Engineer: The target is a Cupin 2 conserved barrel domain protein from Betaproteobacteria.
Target sequence: MTLLKFFLIAFVLVLPQHGHADDSRKHYYTDIPGIEANVLIKTTTSWNGAKLPSYGEGQPEITIIRYRFAPGASIPMHMHPVINAGVLLQGELHIFTKTGEKISLKAGEPLVELFKEWHYGSNPGVEPVDLIVVYAGTVGTPLTIREK
Starting antibody Fv, heavy chain (HC) and light chain (LC): VH: QVQLQQSDAELVKPGASVKISCKASGYTSDKIEMHWAKQKPEQGLEWIGYIKPSSGTTKYNEKFKGKATLTADKSSSTAYMQLNSLTSEDSAVYFCKRYSLAHWGQGTTLTVSS VL: DIQMTQSPASLSVSVGETVTITCRASENINNELAWYQQKQGKSPQLLVYAASNLLDGVPSRFSGSGSGTQYSLKINSLQSEDFGSYYCQHDLSDVTTFGGGTRLEIK

The two are predicted to dock like this:
Amino acid sequence: MTLLKFFLIAFVLVLPQHGHADDSRKHYYTDIPGIEANVLIKTTTSWNGAKLPSYGEGQPEITIIRYRFAPGASIPMHMHPVINAGVLLQGELHIFTKTGEKISLKAGEPLVELFKEWHYGSNPGVEPVDLIVVYAGTVGTPLTIREK
Amino acid sequence: QVQLQQSDAELVKPGASVKISCKASGYTSDKIEMHWAKQKPEQGLEWIGYIKPSSGTTKYNEKFKGKATLTADKSSSTAYMQLNSLTSEDSAVYFCKRYSLAHWGQGTTLTVSS
Amino acid sequence: DIQMTQSPASLSVSVGETVTITCRASENINNELAWYQQKQGKSPQLLVYAASNLLDGVPSRFSGSGSGTQYSLKINSLQSEDFGSYYCQHDLSDVTTFGGGTRLEIK
């Protein structure tokens, strides 16, 4: 909120440069001097190509978690009943599914995680993994369900 | 599920170039690397390289730098491998493979003959 | 590059026998190893991922094991459909390699 308001204030002060911009980047404020924006991901599918569900009804509950995986650490097989997406800040994360799918996520890369599909993640490298995940959930819905 | 369909077998002369395609259908994704492998008769599998279609990022086995060029067309979910300056040593079956471990193309047989 | 040394290069065995195929990596690959079966004229098929996880639909007579630099694929009570070639592959890094392969032939 505060950072977004800061950028919106800068928006008010910008004059069009030379009036020859023929781009639609006004939605990202890149028509404003000193602002850069790079879309990391825009998708209707999770990373394996499966279609994301519609946003549900009910009271939204947003959870943002920063994970740190020591070298050799792994999360057991689990699934998410909520849409979630993240960005890897450091290291390399490997994600496996029961169907033989795999993705390797490197620093700077975004991820739209699987919805209601079994997977696990591991840090097989020598650097820590540092990852931020945003869960777009509903009050009363768990973020993660582990396999028994 | 993902299915990978490769282009048909090729018979070419030495010195030519060929472009092998690999089209993904089903649960396609431009975020998953497409890998390529070579297999000569009586020999094992040799990794050639990959392309990540979303960024165009490529990585090559050193043995194949200059021989192979990997590209991708996101709009058609198709990856391509071009092989240049063909010799009889390039006669092999070439596979595309999604990094997802389980999904391989059916293979494309390349025969380089005088 | 991480080198994969697979042994044996070939085996001639009978139905019902137990077979063990090994792969040694030149460096620790932290269980990032897959096993494939390839029938003559066909594409490789995944059997085991992450060293020990059996892909759904693969018969339970197959098992993977190992850690660090040493890994094995075991086939208990070999069946006639198990003949073909087997490959390991590490997938720890961007540059990946296959083992040299093991040809499993009927005696």
Residues are numbered sequentially along each chain. Nothing here is measured at the bench: a model predicts the structures, and its score for the interface decides how each change is called. The parent is always the best design so far. How would LC Asn53Trp/Ser93Asn change the binder's engagement with the target?

Analyst: It is predicted to weaken engagement, so the parent stays as it is. Asn53, in LC CDR2, hydrogen-bonds to the target's Tyr120; Trp53 instead packs on the target's Met77 and Tyr120. Position 93, in LC CDR3, has no steady contact before or after. LC Tyr49 gains contacts with the target's Lys98 and Gly100, but HC Leu101 loses its packing on Lys102 and HC Ala102 lets go of Gly100. Those heavy-chain losses may outweigh the new aromatic contact.

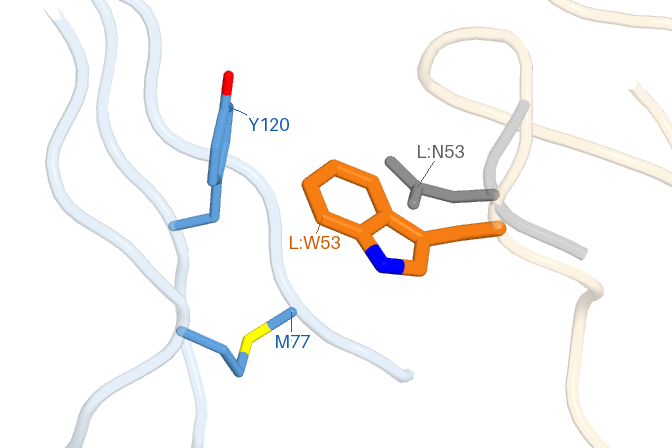
LC Asn53Trp beside the target's Met77 and Tyr120, with the old side chain in gray, the new one in orange and target residues in blue. The close-ups each come from a single predicted structure, whose polar contacts are dashed; the discussion ignores those that don't recur across predictions.

Engineer: True or false: LC Asp91Tyr/Leu92Tyr strengthens binding to the target.

Analyst: False; binding is predicted to get much weaker, and neither change is kept. Both residues sit in LC CDR3. In the parent, Asp91 forms a salt bridge with the target's Lys102 and Leu92 packs on Pro124. With two tyrosines the model finds no placement it trusts, so there are no new contacts to read. A likely factor is charge: tyrosine cannot replace the acid that pairs with Lys102.

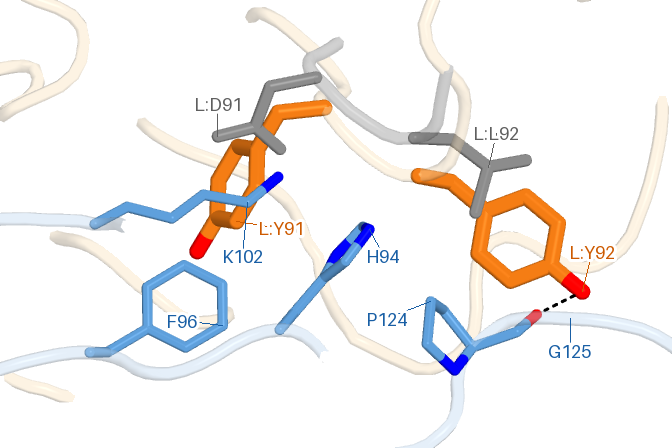
LC Asp91Tyr/Leu92Tyr, drawn with the target's His94, Phe96, Lys102, Pro124 and Gly125.

Engineer: How should HC Tyr27Lys/Lys31Gln, combined with LC Ser93Asn, be ranked against the parent?

Analyst: About level with it, by prediction, so the parent carries on unchanged. In HC CDR1, Tyr27 packs on the target's Ala50. Lys27 spreads over Asn48, Gly49 and Ala50 and forms salt bridges with Glu101 and Glu117. Lys31 packs on Ile41; Gln31 keeps that and adds Trp47. LC Asn93 only brushes Glu92. Meanwhile HC Arg98 loses its own salt bridge with Glu101, so the new lysine may largely be replacing a charge pairing that already exists.

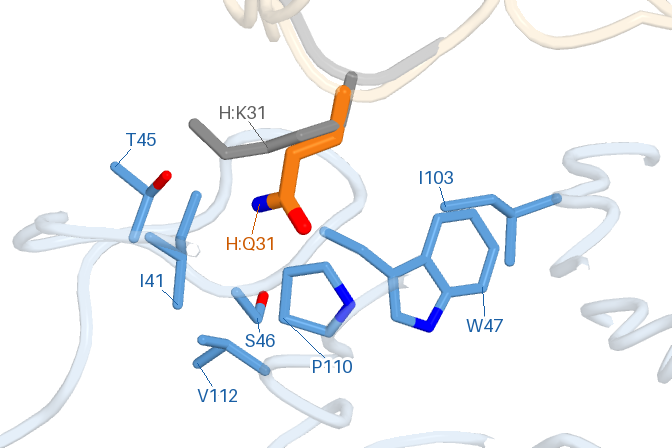
HC Lys31Gln among target residues that include Ile41, Trp47 and Val112.

Engineer: Characterise the binding outcome of HC Arg98Gly/Leu101Glu.

Analyst: Severely impaired binding is predicted, and the parent stands. Both positions are in HC CDR3. Arg98 forms a salt bridge with the target's Glu101, and Leu101 packs on Phe96, Gly100 and Lys102. The mutant has no dependable pose, so its contacts cannot be compared. The pair removes a positive charge facing an acidic residue and puts a negative charge where a greasy side chain was, which probably suits this patch poorly.

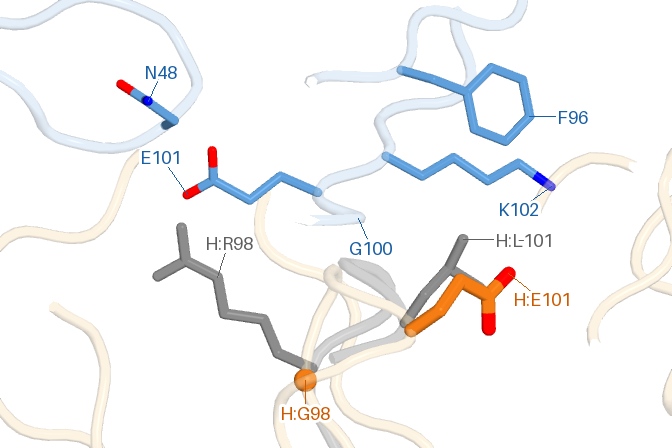
HC Arg98Gly/Leu101Glu, with the target's Asn48, Phe96, Gly100, Glu101 and Lys102.

Engineer: Is HC Thr28Asn/Leu101Ser expected to increase the affinity of the binder for the target?

Analyst: No; almost no change is expected, and the parent is retained. At position 28, in HC CDR1, both Thr and Asn only graze the target's Asn48 and Gly49. In HC CDR3, Ser101 gives up Leu101's packing on Phe96, Gly100 and Lys102 and touches Glu101 instead. HC Ala102 also loses Gly100, while HC Ser100 gains Lys102. The contacts don't show why such a loss costs so little.

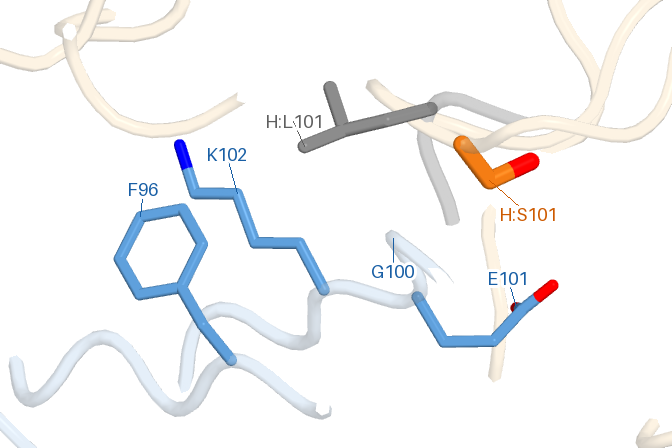
HC Leu101Ser near the target's Phe96, Gly100, Glu101 and Lys102.

Engineer: With LC Asn30Arg/Ala50Val/Asn53Trp, is binding to the target tightened or loosened?

Analyst: Tightened, by the look of the prediction, and all three changes go into the new parent. In LC CDR1, Asn30 hydrogen-bonds to the backbone of the target's Pro124 and packs on it; Arg30 packs on both Gly72 and Pro124. In LC CDR2, Val50 packs on Phe96 as Ala50 does, and Trp53 trades the hydrogen bond to Tyr120 for packing on Met77. The larger side chains probably cover more of the surface. Trp53 also appears in the weaker first mutant, so it can't take the credit alone.

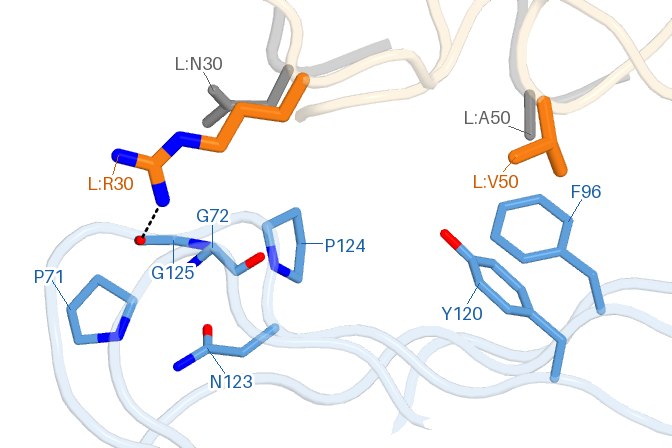
LC Asn30Arg/Ala50Val, with target residues that include Gly72, Phe96, Tyr120 and Pro124.

Engineer: How would HC Lys52Tyr/Arg98Ala/Ser100Asn change the binder's engagement with the target?

Analyst: It is predicted to weaken engagement drastically; the parent keeps its place. Lys52, in HC CDR2, forms a salt bridge with the target's Glu109 and hydrogen-bonds to the backbone of Ser104. In HC CDR3, Arg98 forms a salt bridge with Glu101, and Ser100 shares a backbone-to-backbone hydrogen bond with the same residue. The model is unsure where the mutant sits, so what replaces these contacts is unknown. Losing two positive charges that face acidic residues is a plausible cause.

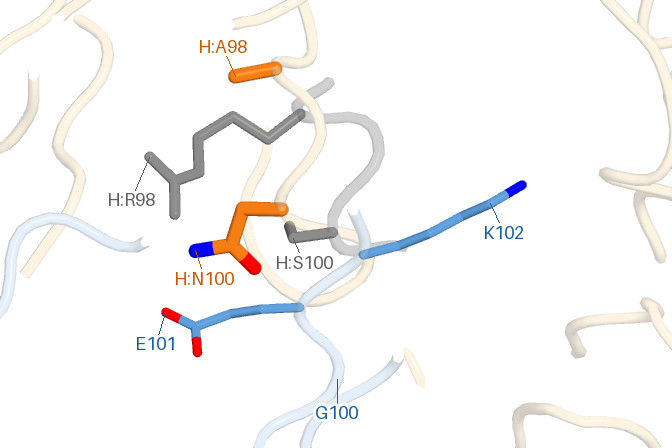
HC Arg98Ala/Ser100Asn by the target's Gly100, Glu101 and Lys102.

Engineer: True or false: HC Leu101Phe, together with LC Arg30His/Val50Ala, strengthens binding to the target.

Analyst: False; binding is predicted to get weaker, and the parent holds. HC Phe101 gains contacts, packing on the target's Phe96, Gly100 and Lys102 where Leu101 packs on Phe96 alone. On the light chain, His30 keeps Pro124 but loses Gly72, and Ala50 leaves Phe96 for Tyr120. HC Lys52 and HC Ser100 each lose a hydrogen bond too. The smaller light-chain side chains may give up more than the phenylalanine adds.

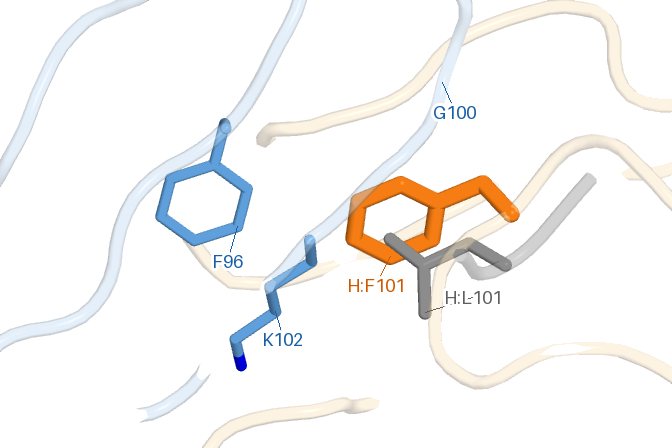
HC Leu101Phe facing the target's Phe96, Gly100 and Lys102.

Engineer: How should HC Tyr99Phe/Ser100Asp with LC Tyr49Phe be ranked against the parent?

Analyst: Below it, according to the prediction, so nothing is carried forward. In HC CDR3, Tyr99 hydrogen-bonds to the target's Lys102 and packs on it; Phe99 hardly reaches it. Asp100 moves from Glu101 to Lys102, and HC Arg98 loses its salt bridge with Glu101. LC Tyr49, a framework residue, hydrogen-bonds to the backbone of Thr97 and Lys98. Phe49 still packs on Phe96, Lys98 and Gly100, but without a hydroxyl it cannot make those bonds, which likely contributes.

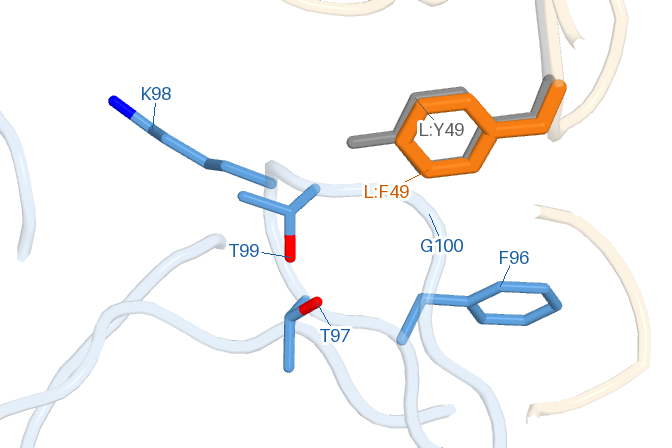
LC Tyr49Phe along the target's stretch from Phe96 to Gly100.

Engineer: Characterise the binding outcome of HC Tyr50Ile with LC Leu92Pro.

Analyst: Impaired binding is predicted, and the parent remains. HC Tyr50, in CDR2, just grazes the target's Lys106, and Ile50 has no steady contact at all. In LC CDR3, Leu92 packs on Pro124, whereas Pro92 only skims His94 and Lys102. HC Tyr27 gains Gly49 and LC Ser93 gains a hydrogen bond to Glu92, yet LC Tyr49 loses Gly100. The lost greasy contact at Pro124 is the likeliest cost, though the two changes are not separated.

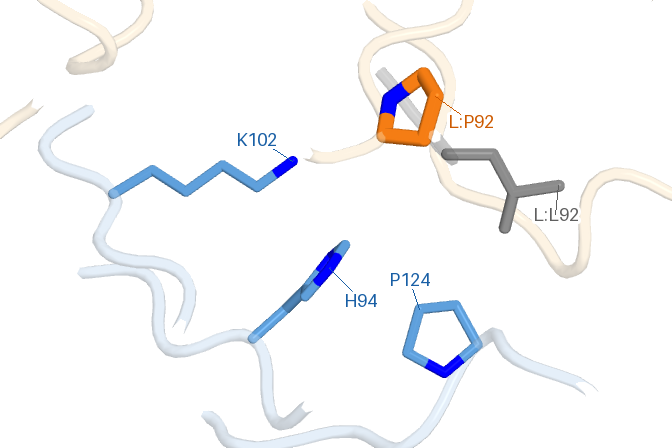
LC Leu92Pro next to the target's His94, Lys102 and Pro124.

Engineer: Is HC Tyr27Lys/Lys31Gln expected to increase the affinity of the binder for the target?

Analyst: Yes, an increase is expected, and both changes join the parent. Here Tyr27 has no steady contact to lose. Lys27 packs on the target's Asn48, Gly49 and Ala50 and forms a salt bridge with Glu101, while Gln31 keeps Ile41 and adds Trp47. A positive charge near an acidic residue is a sensible gain. The same pair is merely neutral earlier, but there it comes with LC Asn93 and without the three light-chain changes, so either difference could matter.

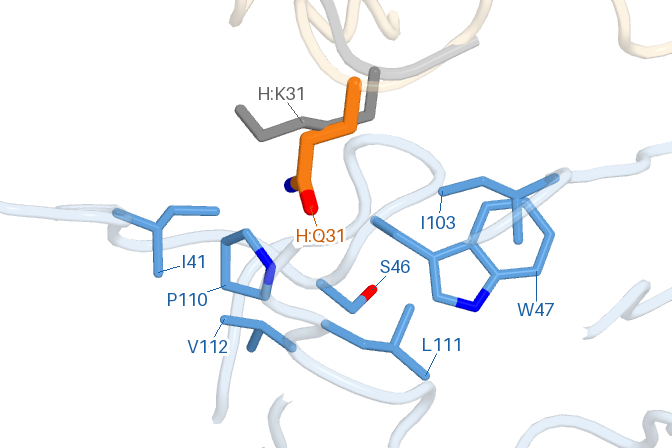
HC Lys31Gln among target residues that include Ile41, Trp47 and Leu111.

Engineer: With HC Thr28Asn and LC Glu32Lys, is binding to the target tightened or loosened?

Analyst: Loosened badly, by the look of the prediction; the parent is untouched. LC Glu32, in CDR1, is a hub: it hydrogen-bonds to the target's His94, packs on His94 and Phe96, and forms a salt bridge with Lys102. The mutant has no pose clear enough to read. Lys32 would set a positive charge against Lys102, the probable problem, since Thr28Asn is in a roughly neutral mutant earlier.

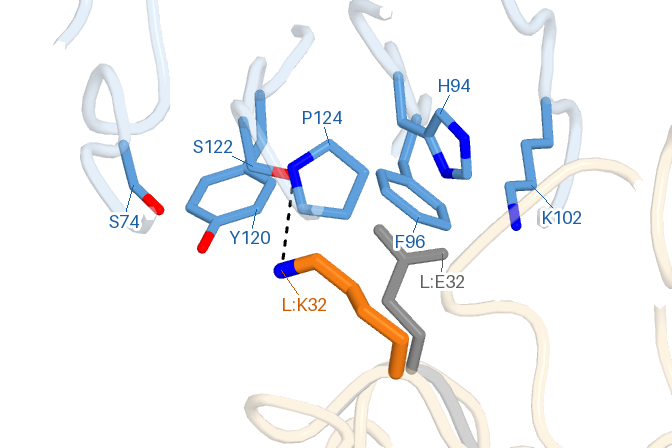
LC Glu32Lys, with target residues that include His94, Phe96, Lys102 and Pro124.

Engineer: How would HC Thr28His/Ala102His with LC Glu32Ser change the binder's engagement with the target?

Analyst: It is predicted to weaken engagement greatly, so the parent persists. HC His28 grazes the target's Gly49 just as Thr28 does. HC His102, in CDR3, gains a hydrogen bond to the backbone of Thr99. LC Ser32 loses everything Glu32 has with His94, Phe96 and Lys102, and merely skims Pro124. A small, uncharged serine probably cannot fill that role, although the two histidines may add to the harm.

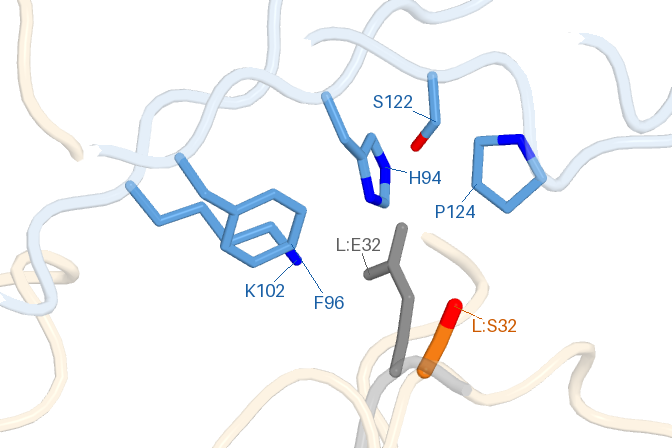
LC Glu32Ser, with the target's His94, Phe96, Lys102, Ser122 and Pro124.

Engineer: True or false: HC Tyr50Asp with LC Glu32Asp/Asp91Glu strengthens binding to the target.

Analyst: False; binding is predicted to get weaker, and the parent is kept. LC Asp32 retains the hydrogen bond to the target's His94 and the salt bridge with Lys102, but swaps packing on His94 and Phe96 for Pro124. LC Glu91 forms a salt bridge with Lys102. On the heavy chain, Asp50 has no steady contact, Glu33 loses its salt bridge with Lys106, and Tyr99 loses its hydrogen bond to Lys102. Keeping the acids is evidently not enough; the shorter Asp32 may simply cover less.

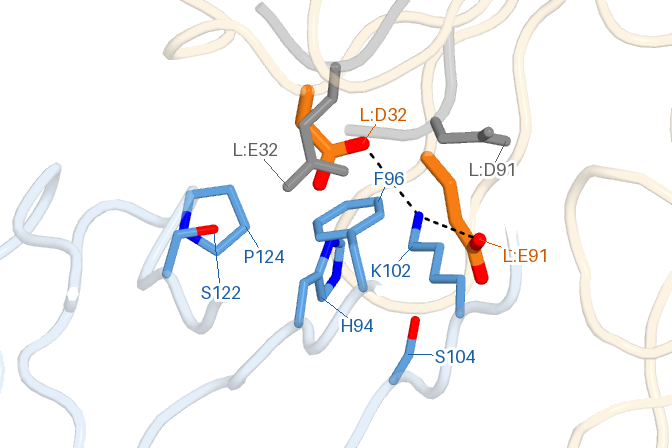
LC Glu32Asp/Asp91Glu around the target's His94, Phe96 and Lys102.

Engineer: How should LC Leu92Val/Ser93Asn/Asp94Gly be ranked against the parent?

Analyst: Above it, by prediction, and all three changes are carried forward. They are neighbours in LC CDR3. Val92 still packs on the target's Pro124, and Asn93 gains a hydrogen bond from its backbone to Glu92. Asp94 has a salt bridge with Lys106 but also lies close to Glu92, a like charge; Gly94 only grazes both. Easing that repulsion may be worth more than the lost salt bridge. LC Glu32 also exchanges its salt bridge with Lys102 for a hydrogen bond to Ser122.

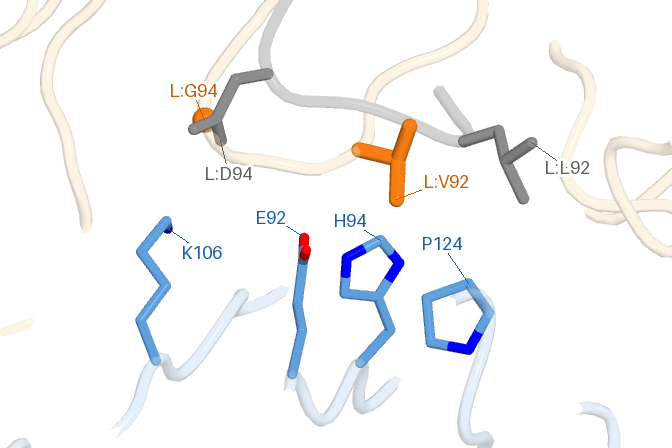
LC Leu92Val/Asp94Gly, with the target's Glu92, His94, Lys106 and Pro124.

Engineer: Characterise the binding outcome of HC Arg98Tyr with LC Glu32Gln/Asn93Ser.

Analyst: Strongly impaired binding is predicted, and the parent stays. HC position 98 has no steady contact either way. LC Gln32 keeps the hydrogen bonds to the target's His94 and Ser122, and Ser93 even adds one to Glu92. LC Arg30 and LC Tyr49 each lose a backbone-directed hydrogen bond, to Pro124 and Gly100. These shifts look too small for so large a drop. Losing Glu32's negative charge near Lys102 may be part of it.

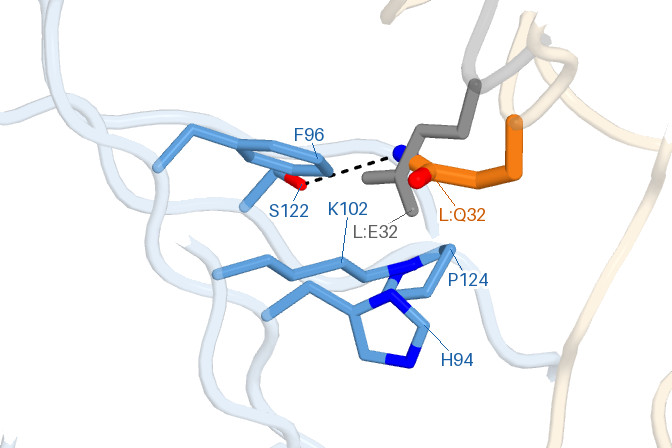
LC Glu32Gln, with the target's His94, Phe96, Lys102, Ser122 and Pro124.

Engineer: Is HC Gln31Val/Ser100Asp with LC Tyr49Val expected to increase the affinity of the binder for the target?

Analyst: No; a large decrease is expected, and the parent is unchanged. LC Tyr49 packs on the target's Phe96 and Gly100 and hydrogen-bonds to the backbone of Thr97, Lys98 and Gly100; Val49 has no steady contact. HC Val31 likewise drops Ile41 and Trp47, while HC Asp100 touches Glu101 and Lys102. HC Tyr99 gains Trp47, but that seems minor. Valine has neither the ring nor the hydroxyl of tyrosine, the clearest likely loss.

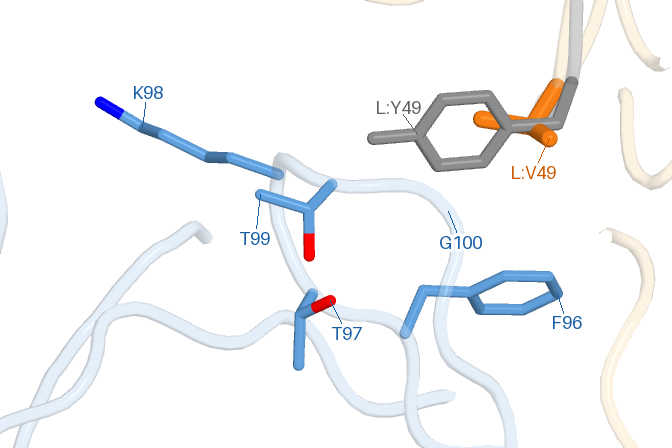
LC Tyr49Val along the target's stretch from Phe96 to Gly100.

Engineer: Which design is best overall, and how does it differ from the start?

Analyst: The best is the parent that gains LC Val92, Asn93 and Gly94. It also carries HC Lys27 and Gln31 and LC Arg30, Val50 and Trp53, and it is predicted to bind far better than the start.
Final design: VH: QVQLQQSDAELVKPGASVKISCKASGKTSDQIEMHWAKQKPEQGLEWIGYIKPSSGTTKYNEKFKGKATLTADKSSSTAYMQLNSLTSEDSAVYFCKRYSLAHWGQGTTLTVSS VL: DIQMTQSPASLSVSVGETVTITCRASENIRNELAWYQQKQGKSPQLLVYVASWLLDGVPSRFSGSGSGTQYSLKINSLQSEDFGSYYCQHDVNGVTTFGGGTRLEIK

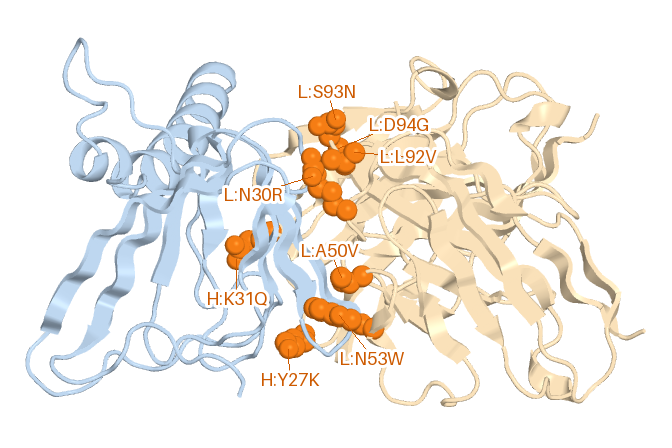
The whole final complex, with the target in pale blue, the binder in pale orange and the side chains that differ from the start as orange spheres.

Engineer: So what does this target want from a binder?

Analyst: The predictions favor an acid at the centre. LC Glu32 sits by the target's His94, Phe96 and Lys102, and every mutant that replaces it fares worse, even with Asp or Gln, though always in company. LC Asp91 is best left alone too, as it pairs with Lys102. LC Tyr49 should stay a tyrosine, for its ring on Phe96 and its hydrogen bonds to the neighbouring backbone.

Around that centre, the light chain does well with Arg30 by Gly72 and Pro124, Val50 on Phe96, and Trp53 near Met77 and Tyr120, as a set. Position 92 suits a modest greasy side chain against Pro124, not Tyr or Pro. Near Glu92, a glycine at 94 looks preferable to another acid, though it is tested only alongside its neighbours.

On the heavy chain, Lys27 and Gln31 help as a pair in the improved background. Lys52 matches Glu109, and replacing it, Arg98 or Ser100 appears only in weaker mutants. Position 101 tolerates Ser in one mutant, but Glu there coincides with a collapse. Above all, avoid positive charge facing Lys102 and extra negative charge near Glu92 or Glu101. Where changes come together, these remain leads to test one at a time.